# Shaping a minibinder for a bacterial ChrR-like cupin

The target is a bacterial ChrR-like cupin domain-containing protein, or possibly one domain of it. Its binding site combines loops bearing glycine, proline and acidic residues with a short helix and nearby strands.

Target sequence: MAKPEFEFFPVTDVEYTVCPGGDPAITERILARDPDGNVATRILRYEPGADSTPMGVQKHDFWEEVYILEGSFTDLTLGQTFTAGMYACRPPGMPHGPWRTDEGVVTFEVRYHSR

The starting binder has 92 residues and meets this site with two helices and an aromatic tail.

Starting sequence: HLELFKGLSAEALRANILFAKQVLARRSEESFQLNRRRYREYIRRMGDEEAFRAFEALARMARGASEEELRRIIAELEEILGDDDDEDYYYF

Structure prediction before any mutation:
Amino acid sequence: MAKPEFEFFPVTDVEYTVCPGGDPAITERILARDPDGNVATRILRYEPGADSTPMGVQKHDFWEEVYILEGSFTDLTLGQTFTAGMYACRPPGMPHGPWRTDEGVVTFEVRYHSR
Amino acid sequence: HLELFKGLSAEALRANILFAKQVLARRSEESFQLNRRRYREYIRRMGDEEAFRAFEALARMARGASEEELRRIIAELEEILGDDDDEDYYYF
Repeated sequence: MAKPEFEFFPVTDVEYTVCPGGDPAITERILARDPDGNVATRILRYEPGADSTPMGVQKHDFWEEVYILEGSFTDLTLGQTFTAGMYACRPPGMPHGPWRTDEGVVTFEVRYHSR
Repeated sequence: HLELFKGLSAEALRANILFAKQVLARRSEESFQLNRRRYREYIRRMGDEEAFRAFEALARMARGASEEELRRIIAELEEILGDDDDEDYYYF
């Protein structure tokens, strides 16, 4: 099954929940999920002081496009900080993270498989 | 001796392991207290008194623990958890 058909709705209808990794400082609002493809459109939130070092460098088998809505975070591998208004496009297999944020960060993310 | 953790749910064990890894990753007292507050509240919401007691014991052991001690604690907890397939967890 693909992502569902939705007309505009307030994203605040979807509560933040702890991501499956179990770190309570990292939560998500799943806006549209493809239940078969392990891909979704979501809003992701890191609380102030969050650090994803325990999860290490990540990579995944889907495309991921990310827009930073609020705040900032630092990619600890690159030593670079990214802030609101910035955009990333991650093809399958692209390594990224781990991340640290002092002030917190909120992103809008679209995950999908191509073809 | 981590007897309190034998019998906790996988969810509770994972939370304790992640807390210990956070303490290892950032060694400041400020970071310790922030993580302790967050993980304590998260584990409390599970409604499992045994899990909550185990977390309080872990927090006491981890405060002031050396990196070597923390790695040992993490390894022991991971052994108790066993084979846990969490490869689908993505933070981006």

The structures and binding effects described here, however plausible, are computed rather than measured.

## Arginine 38 to tyrosine

Problem: Could changing arginine 38 to tyrosine, in the binder's second helix, boost affinity?

Solution: No, predicted binding falls sharply. Arginine lies against target Ala25 and Glu47 and hydrogen-bonds to the Pro48 backbone. Tyrosine yields no reliable bound structure, perhaps because it lacks arginine's flexible reach. The starting design remains the current lead.

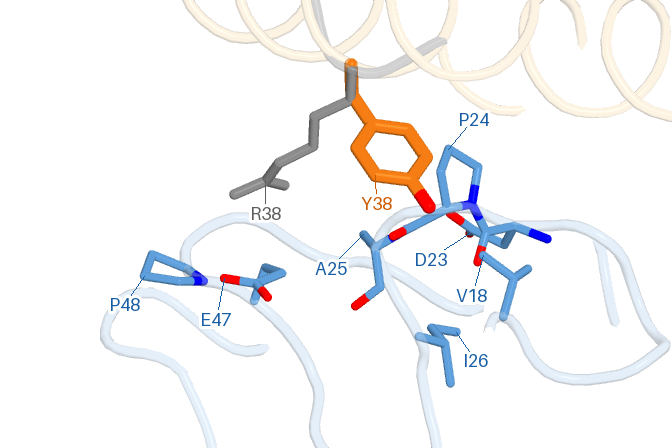
Arginine 38 (gray) to tyrosine (orange), overlaid on the earlier pose, with target residues including Ala25, Glu47 and Pro48 in blue. In every panel, a dashed line is a polar contact in that particular model; the discussion ignores those that don't recur across predictions.

## Alanine 25 to leucine

Problem: Could you say whether alanine 25 to leucine, in the binder's first helix, is favourable?

Solution: Yes, it is predicted to be favourable. Alanine touches target Thr53, while leucine also reaches Asp51, probably filling spare room. Although binder Arg26 loses contact with target Arg100, this design becomes the current lead.

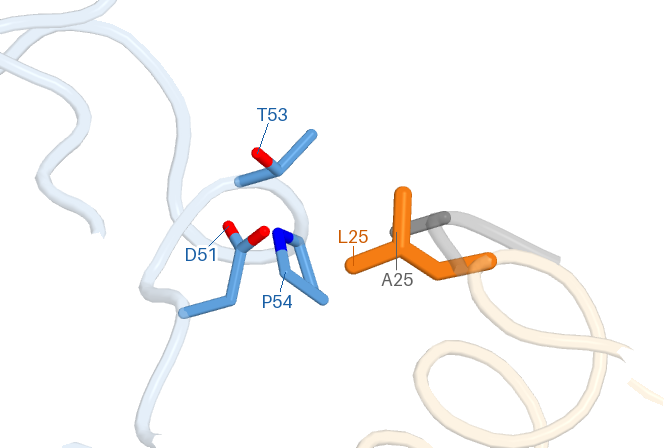
Alanine 25 to leucine, with target Asp51, Thr53 and Pro54.

## Tyrosine 42 to threonine

Problem: Does tyrosine 42 to threonine, in the binder's second helix, help or hurt?

Solution: Neither, in the model. The ring covers target Val18, Gly22 and Pro24, whereas threonine only grazes Val18 and Pro24. Binder Arg26 also loses a salt bridge, and binder Arg38 a hydrogen bond, so the contacts do not explain the tie. Tyrosine stays.

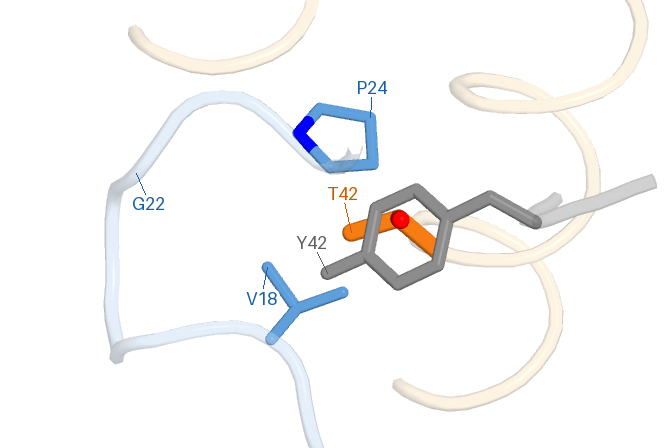
Tyrosine 42 to threonine, with target Val18, Gly22 and Pro24.

## Glutamine 22 to valine

Problem: What is the effect of glutamine 22 to valine, in the binder's first helix?

Solution: Strongly negative, by prediction. Glutamine hydrogen-bonds to target Asp23 and the Asp51 backbone while resting on Pro54. Valine's short, nonpolar side chain cannot bridge those loops, which may be why no convincing complex emerges. Glutamine stays.

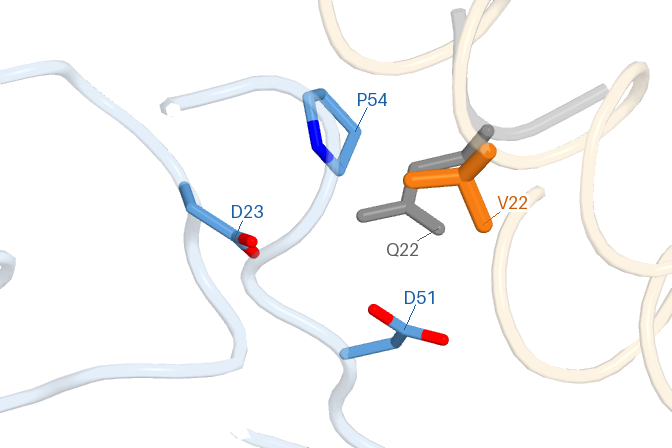
Glutamine 22 to valine, with target Asp23, Asp51 and Pro54.

## Tyrosine 91 to isoleucine

Problem: What is the verdict on tyrosine 91 to isoleucine, in the binder's tail: tighter, looser or the same?

Solution: About the same, as modelled. Isoleucine trades contact with target Cys19 and Gly21 for Arg111, keeping the backbone hydrogen bond to Arg42. Binder Phe92 gains a backbone bond to target His60. Gains may offset losses, and the change is dropped.

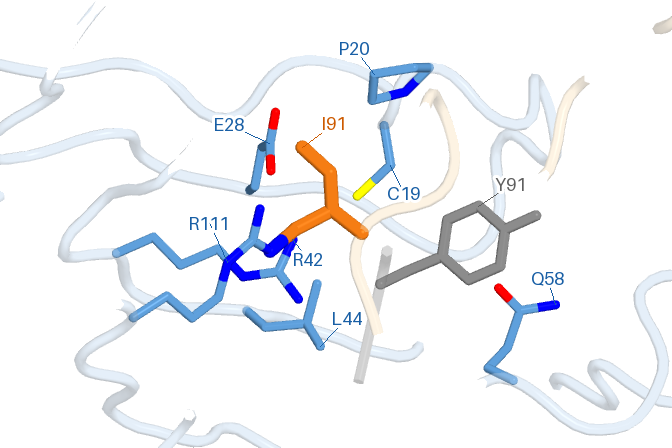
Tyrosine 91 to isoleucine, with target Cys19, Arg42 and Arg111.

## Tyrosine 91 to phenylalanine

Problem: Could changing binder tyrosine 91 to phenylalanine boost affinity?

Solution: Yes, a boost is predicted. The ring still meets target Cys19 and Gly21 and adds Gly22 and Met55, while the backbone bond to Arg42 holds. Shedding the hydroxyl may suit this largely nonpolar patch. This design becomes the current lead.

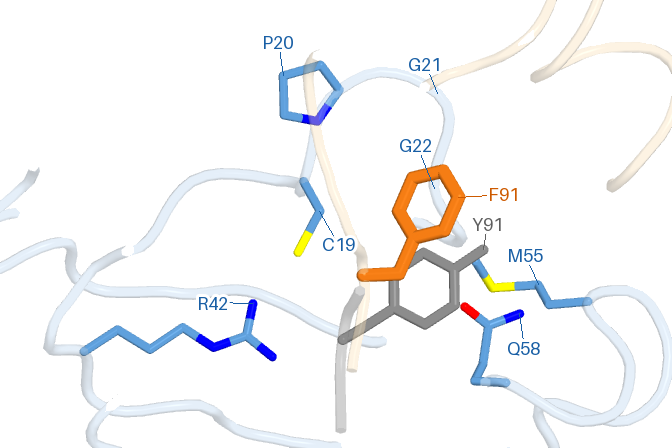
Tyrosine 91 to phenylalanine, with target Cys19, Gly21, Gly22 and Met55.

## Tyrosine 39 to histidine, phenylalanine 91 to tyrosine

Problem: Is it favourable to combine tyrosine 39 to histidine, in the binder's second helix, with phenylalanine 91 to tyrosine?

Solution: No, the prediction is very unfavourable. Binder Tyr39 hydrogen-bonds to target Asp23 and leans on Pro24, but the new design has no dependable placement. Since earlier designs dock with Tyr91, the smaller, more polar histidine is the likelier cause, though it is not tested alone. Neither change is kept.

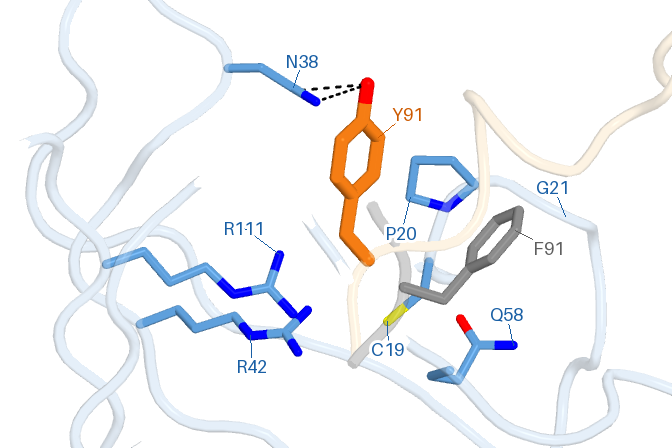
Phenylalanine 91 to tyrosine, with target Cys19, Gly21 and Arg42.

## Leucine 25 to tyrosine

Problem: Does changing binder leucine 25 to tyrosine help or hurt?

Solution: It hurts predicted binding. Tyrosine retains target Thr53 and Pro54 but loses Asp51, and binder Leu18 shifts from target Pro54 to Asp23. The ring may be too bulky here, so leucine stays.

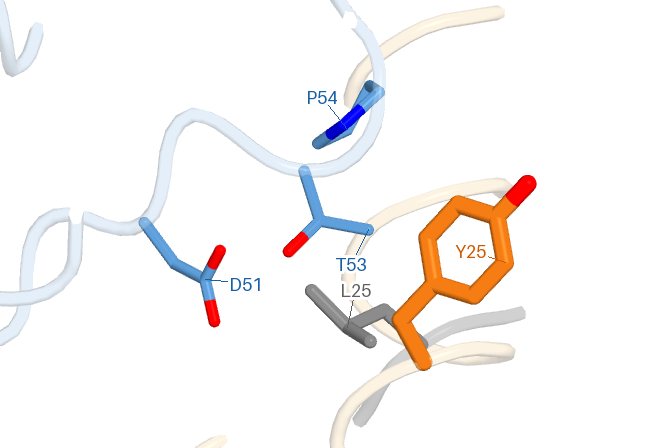
Leucine 25 to tyrosine, with target Asp51, Thr53 and Pro54.

## Leucine 25 to histidine

Problem: What is the effect of changing binder leucine 25 to histidine?

Solution: Negative, as computed. Histidine hydrogen-bonds to target Asp51 and Thr53 but gives up Pro54, and binder Arg38 leaves target Glu47. The new bonds may not repay the cost of stripping water from polar groups. Leucine stays.

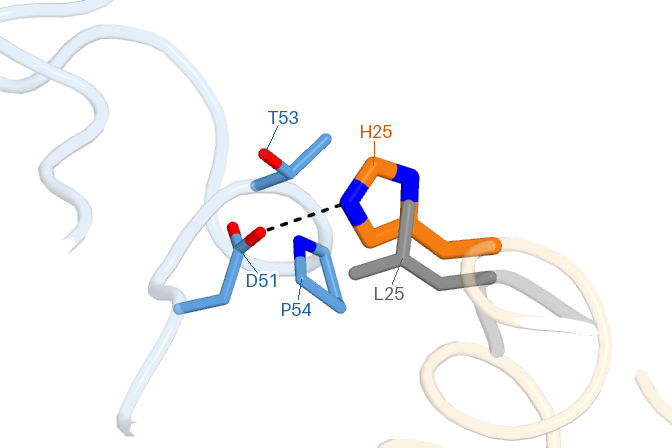
Leucine 25 to histidine, with target Asp51, Thr53 and Pro54.

## Arginine 38 to tryptophan, tyrosine 42 to phenylalanine

Problem: Does changing binder arginine 38 to tryptophan and tyrosine 42 to phenylalanine make binding tighter, looser or the same?

Solution: Predicted binding is about the same. Tryptophan keeps target Ala25 and Glu47 and adds Pro24 and Gly49. Phenylalanine keeps target Val18 and Pro24 but cannot hydrogen-bond to the Gly21 backbone. The effects may cancel, and neither change is adopted.

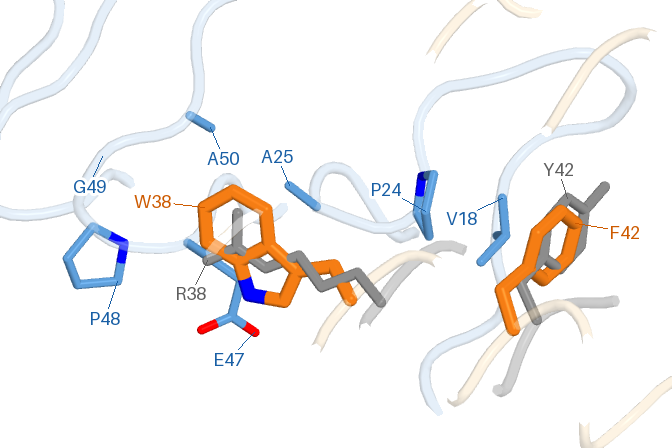
Arginine 38 to tryptophan and tyrosine 42 to phenylalanine, with target Val18, Pro24, Ala25 and Glu47.

## Tyrosine 39 to phenylalanine, phenylalanine 92 to isoleucine

Problem: Could tyrosine 39 to phenylalanine, with phenylalanine 92 to isoleucine at the tip of the binder's tail, boost affinity?

Solution: Yes, modelled binding improves. Phe39 rests against target Asp23 and Pro24 without the former hydrogen bond. Ile92 exchanges target Leu44 and Tyr46 for Ile26 and Met55, keeps Gln58, and forms backbone bonds to His96 and Arg111. Binder Phe91 loses target Met55. The smaller tip may seat better, but either change could be responsible. Both enter the current lead.

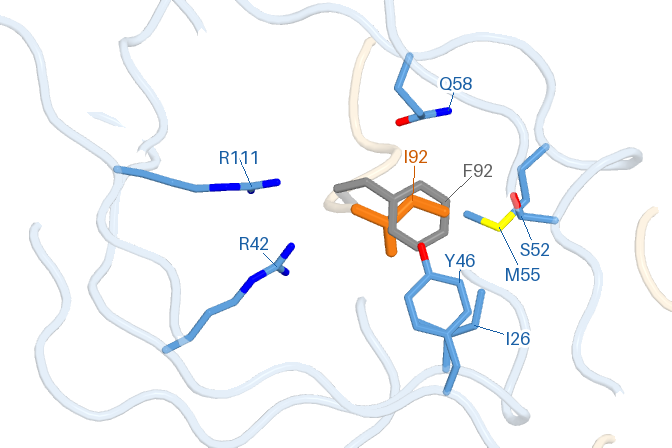
Phenylalanine 92 to isoleucine, with target Ile26, Met55 and Arg111.

## Leucine 18 to isoleucine, arginine 36 to tyrosine, aspartate 88 to asparagine

Problem: Is it favourable to change binder leucine 18 to isoleucine, arginine 36 to tyrosine and aspartate 88 to asparagine?

Solution: Yes, the prediction is favourable. In the first helix, Ile18 keeps target Pro54 and swaps Gly22 and Met55 for Asp23. Position 36, in the second helix, makes no lasting contact either way, while the tail's Asn88 now brushes target Asn38.

Binder Tyr90 gains target His60 and Phe62, binder Arg38 regains its bond to target Pro48, and binder Tyr42 loses its bond to target Gly21. No single change can be credited, and all three join the current lead.

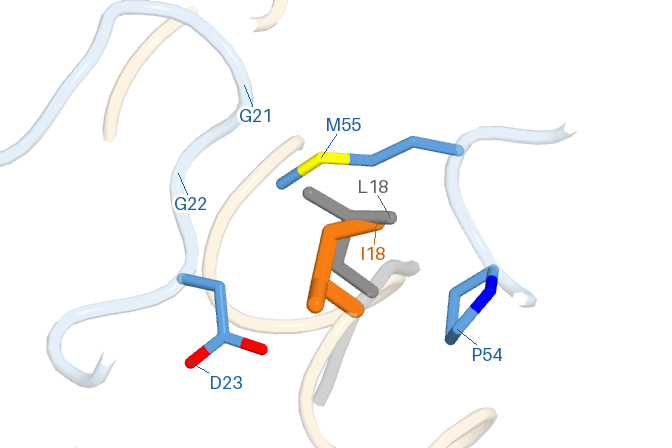
Leucine 18 to isoleucine, with target Gly22, Asp23, Pro54 and Met55.

## Isoleucine 92 to tryptophan

Problem: Does changing binder isoleucine 92 to tryptophan help or hurt?

Solution: It is expected to hurt. Isoleucine nestles against target Ile26 and Met55, with a backbone bond to Arg111. Tryptophan loses these and merely skims target residues such as Tyr46 and Trp99, suggesting it is too large. Isoleucine stays.

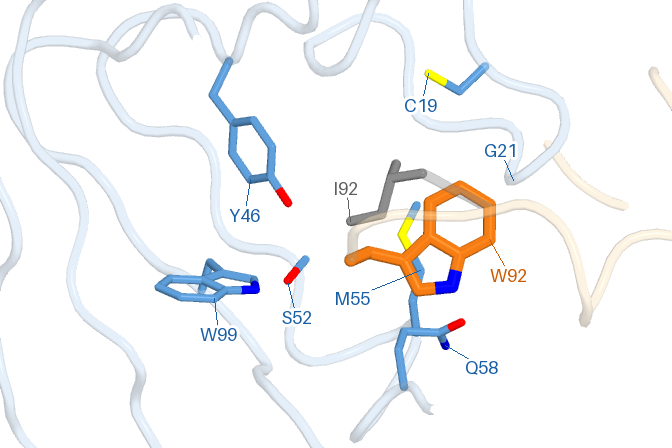
Isoleucine 92 to tryptophan, the old binder overlaid on the new pose, with target Tyr46, Met55 and Trp99.

## Phenylalanine 39 to tyrosine, asparagine 88 to aspartate

Problem: What is the effect of returning binder phenylalanine 39 to tyrosine and asparagine 88 to aspartate?

Solution: Negative, in the model. Tyrosine restores the hydrogen bond to target Asp23, but aspartate loses the light touch on target Asn38. Binder Arg14, Arg38 and Tyr90 lose target Gly21, Glu47 and His60, respectively. Burying a hydroxyl or adding charge to an acidic tail could be the cost. Neither change is kept.

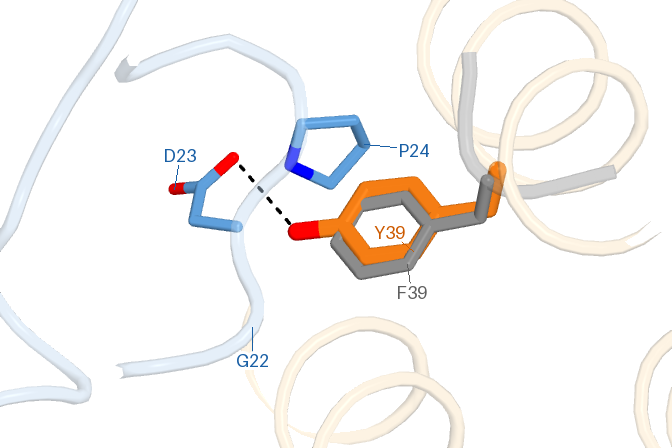
Phenylalanine 39 to tyrosine, with target Gly22, Asp23 and Pro24.

## Alanine 15 to leucine, tyrosine 42 to arginine, phenylalanine 91 to leucine

Problem: Is binding tighter, looser or the same after changing binder alanine 15 to leucine, tyrosine 42 to arginine and phenylalanine 91 to leucine?

Solution: Looser, by prediction. In the first helix, position 15 goes from grazing target Gly22 to resting on Gly21. Arg42 keeps target Val18 and Pro24 but loses Gly22. Leu91 gives up target Met55 and the backbone bond with Gly21, only brushing Cys19 and Arg42. The tail's losses may matter most, though other contacts also shift. The current lead stands.

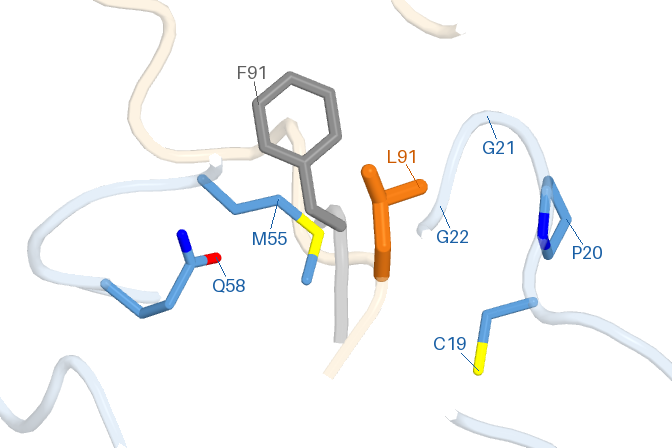
Phenylalanine 91 to leucine, with target Cys19, Gly21 and Met55.

## Glutamate 11 to isoleucine

Problem: Could glutamate 11 to isoleucine, in the binder's first helix, boost affinity?

Solution: No, predicted binding stays roughly level. Neither side chain steadily touches the target, which probably explains why. Glutamate stays.

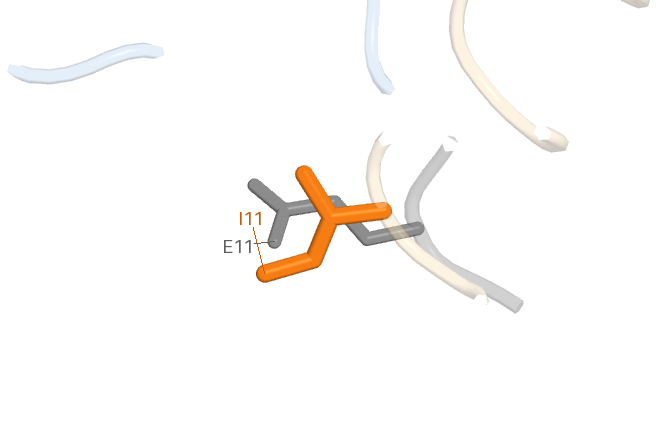
Glutamate 11 to isoleucine, with no target residue near enough to draw.

## The best design

The best design carries Ile18, Leu25, Tyr36, Phe39, Asn88, Phe91 and Ile92. It is predicted to bind far better than the start, with a confidently modelled interface.

Final sequence: HLELFKGLSAEALRANIIFAKQVLLRRSEESFQLNYRRFREYIRRMGDEEAFRAFEALARMARGASEEELRRIIAELEEILGDDDDENYYFI

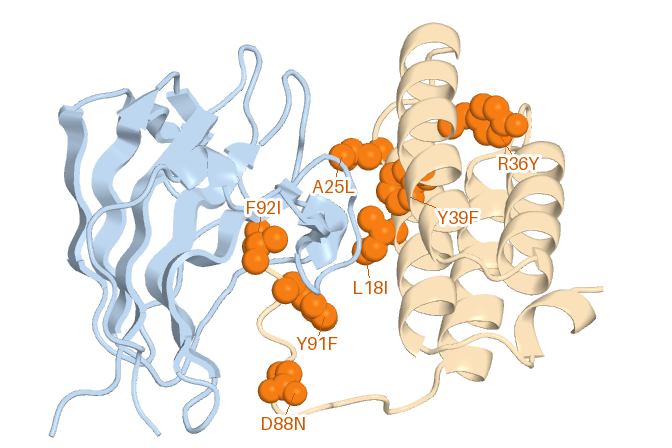
The final complex, with the target pale blue, the binder pale orange and the changed side chains as orange spheres.

## What this target wants

On the binder's first helix, the predictions favour Gln22 to bridge target Asp23 and Asp51, and a medium-sized nonpolar residue, Leu25, beside target Thr53. On the second, they favour Arg38 near target Glu47 and, in combined changes, Phe39 against target Pro24. Binder position 42 is more forgiving, and Trp38 is tolerated alongside Phe42.

In the tail, they favour Phe91 against target Gly21 and Met55, and compact Ile92 against target Ile26 and Met55, each also anchored through its backbone.

The predictions argue against binder Val22, Tyr38, Tyr25, His25, Trp92 and probably His39. Beyond the glutamine bridge, they tend to favour well-fitted nonpolar contact over extra side-chain hydrogen bonds.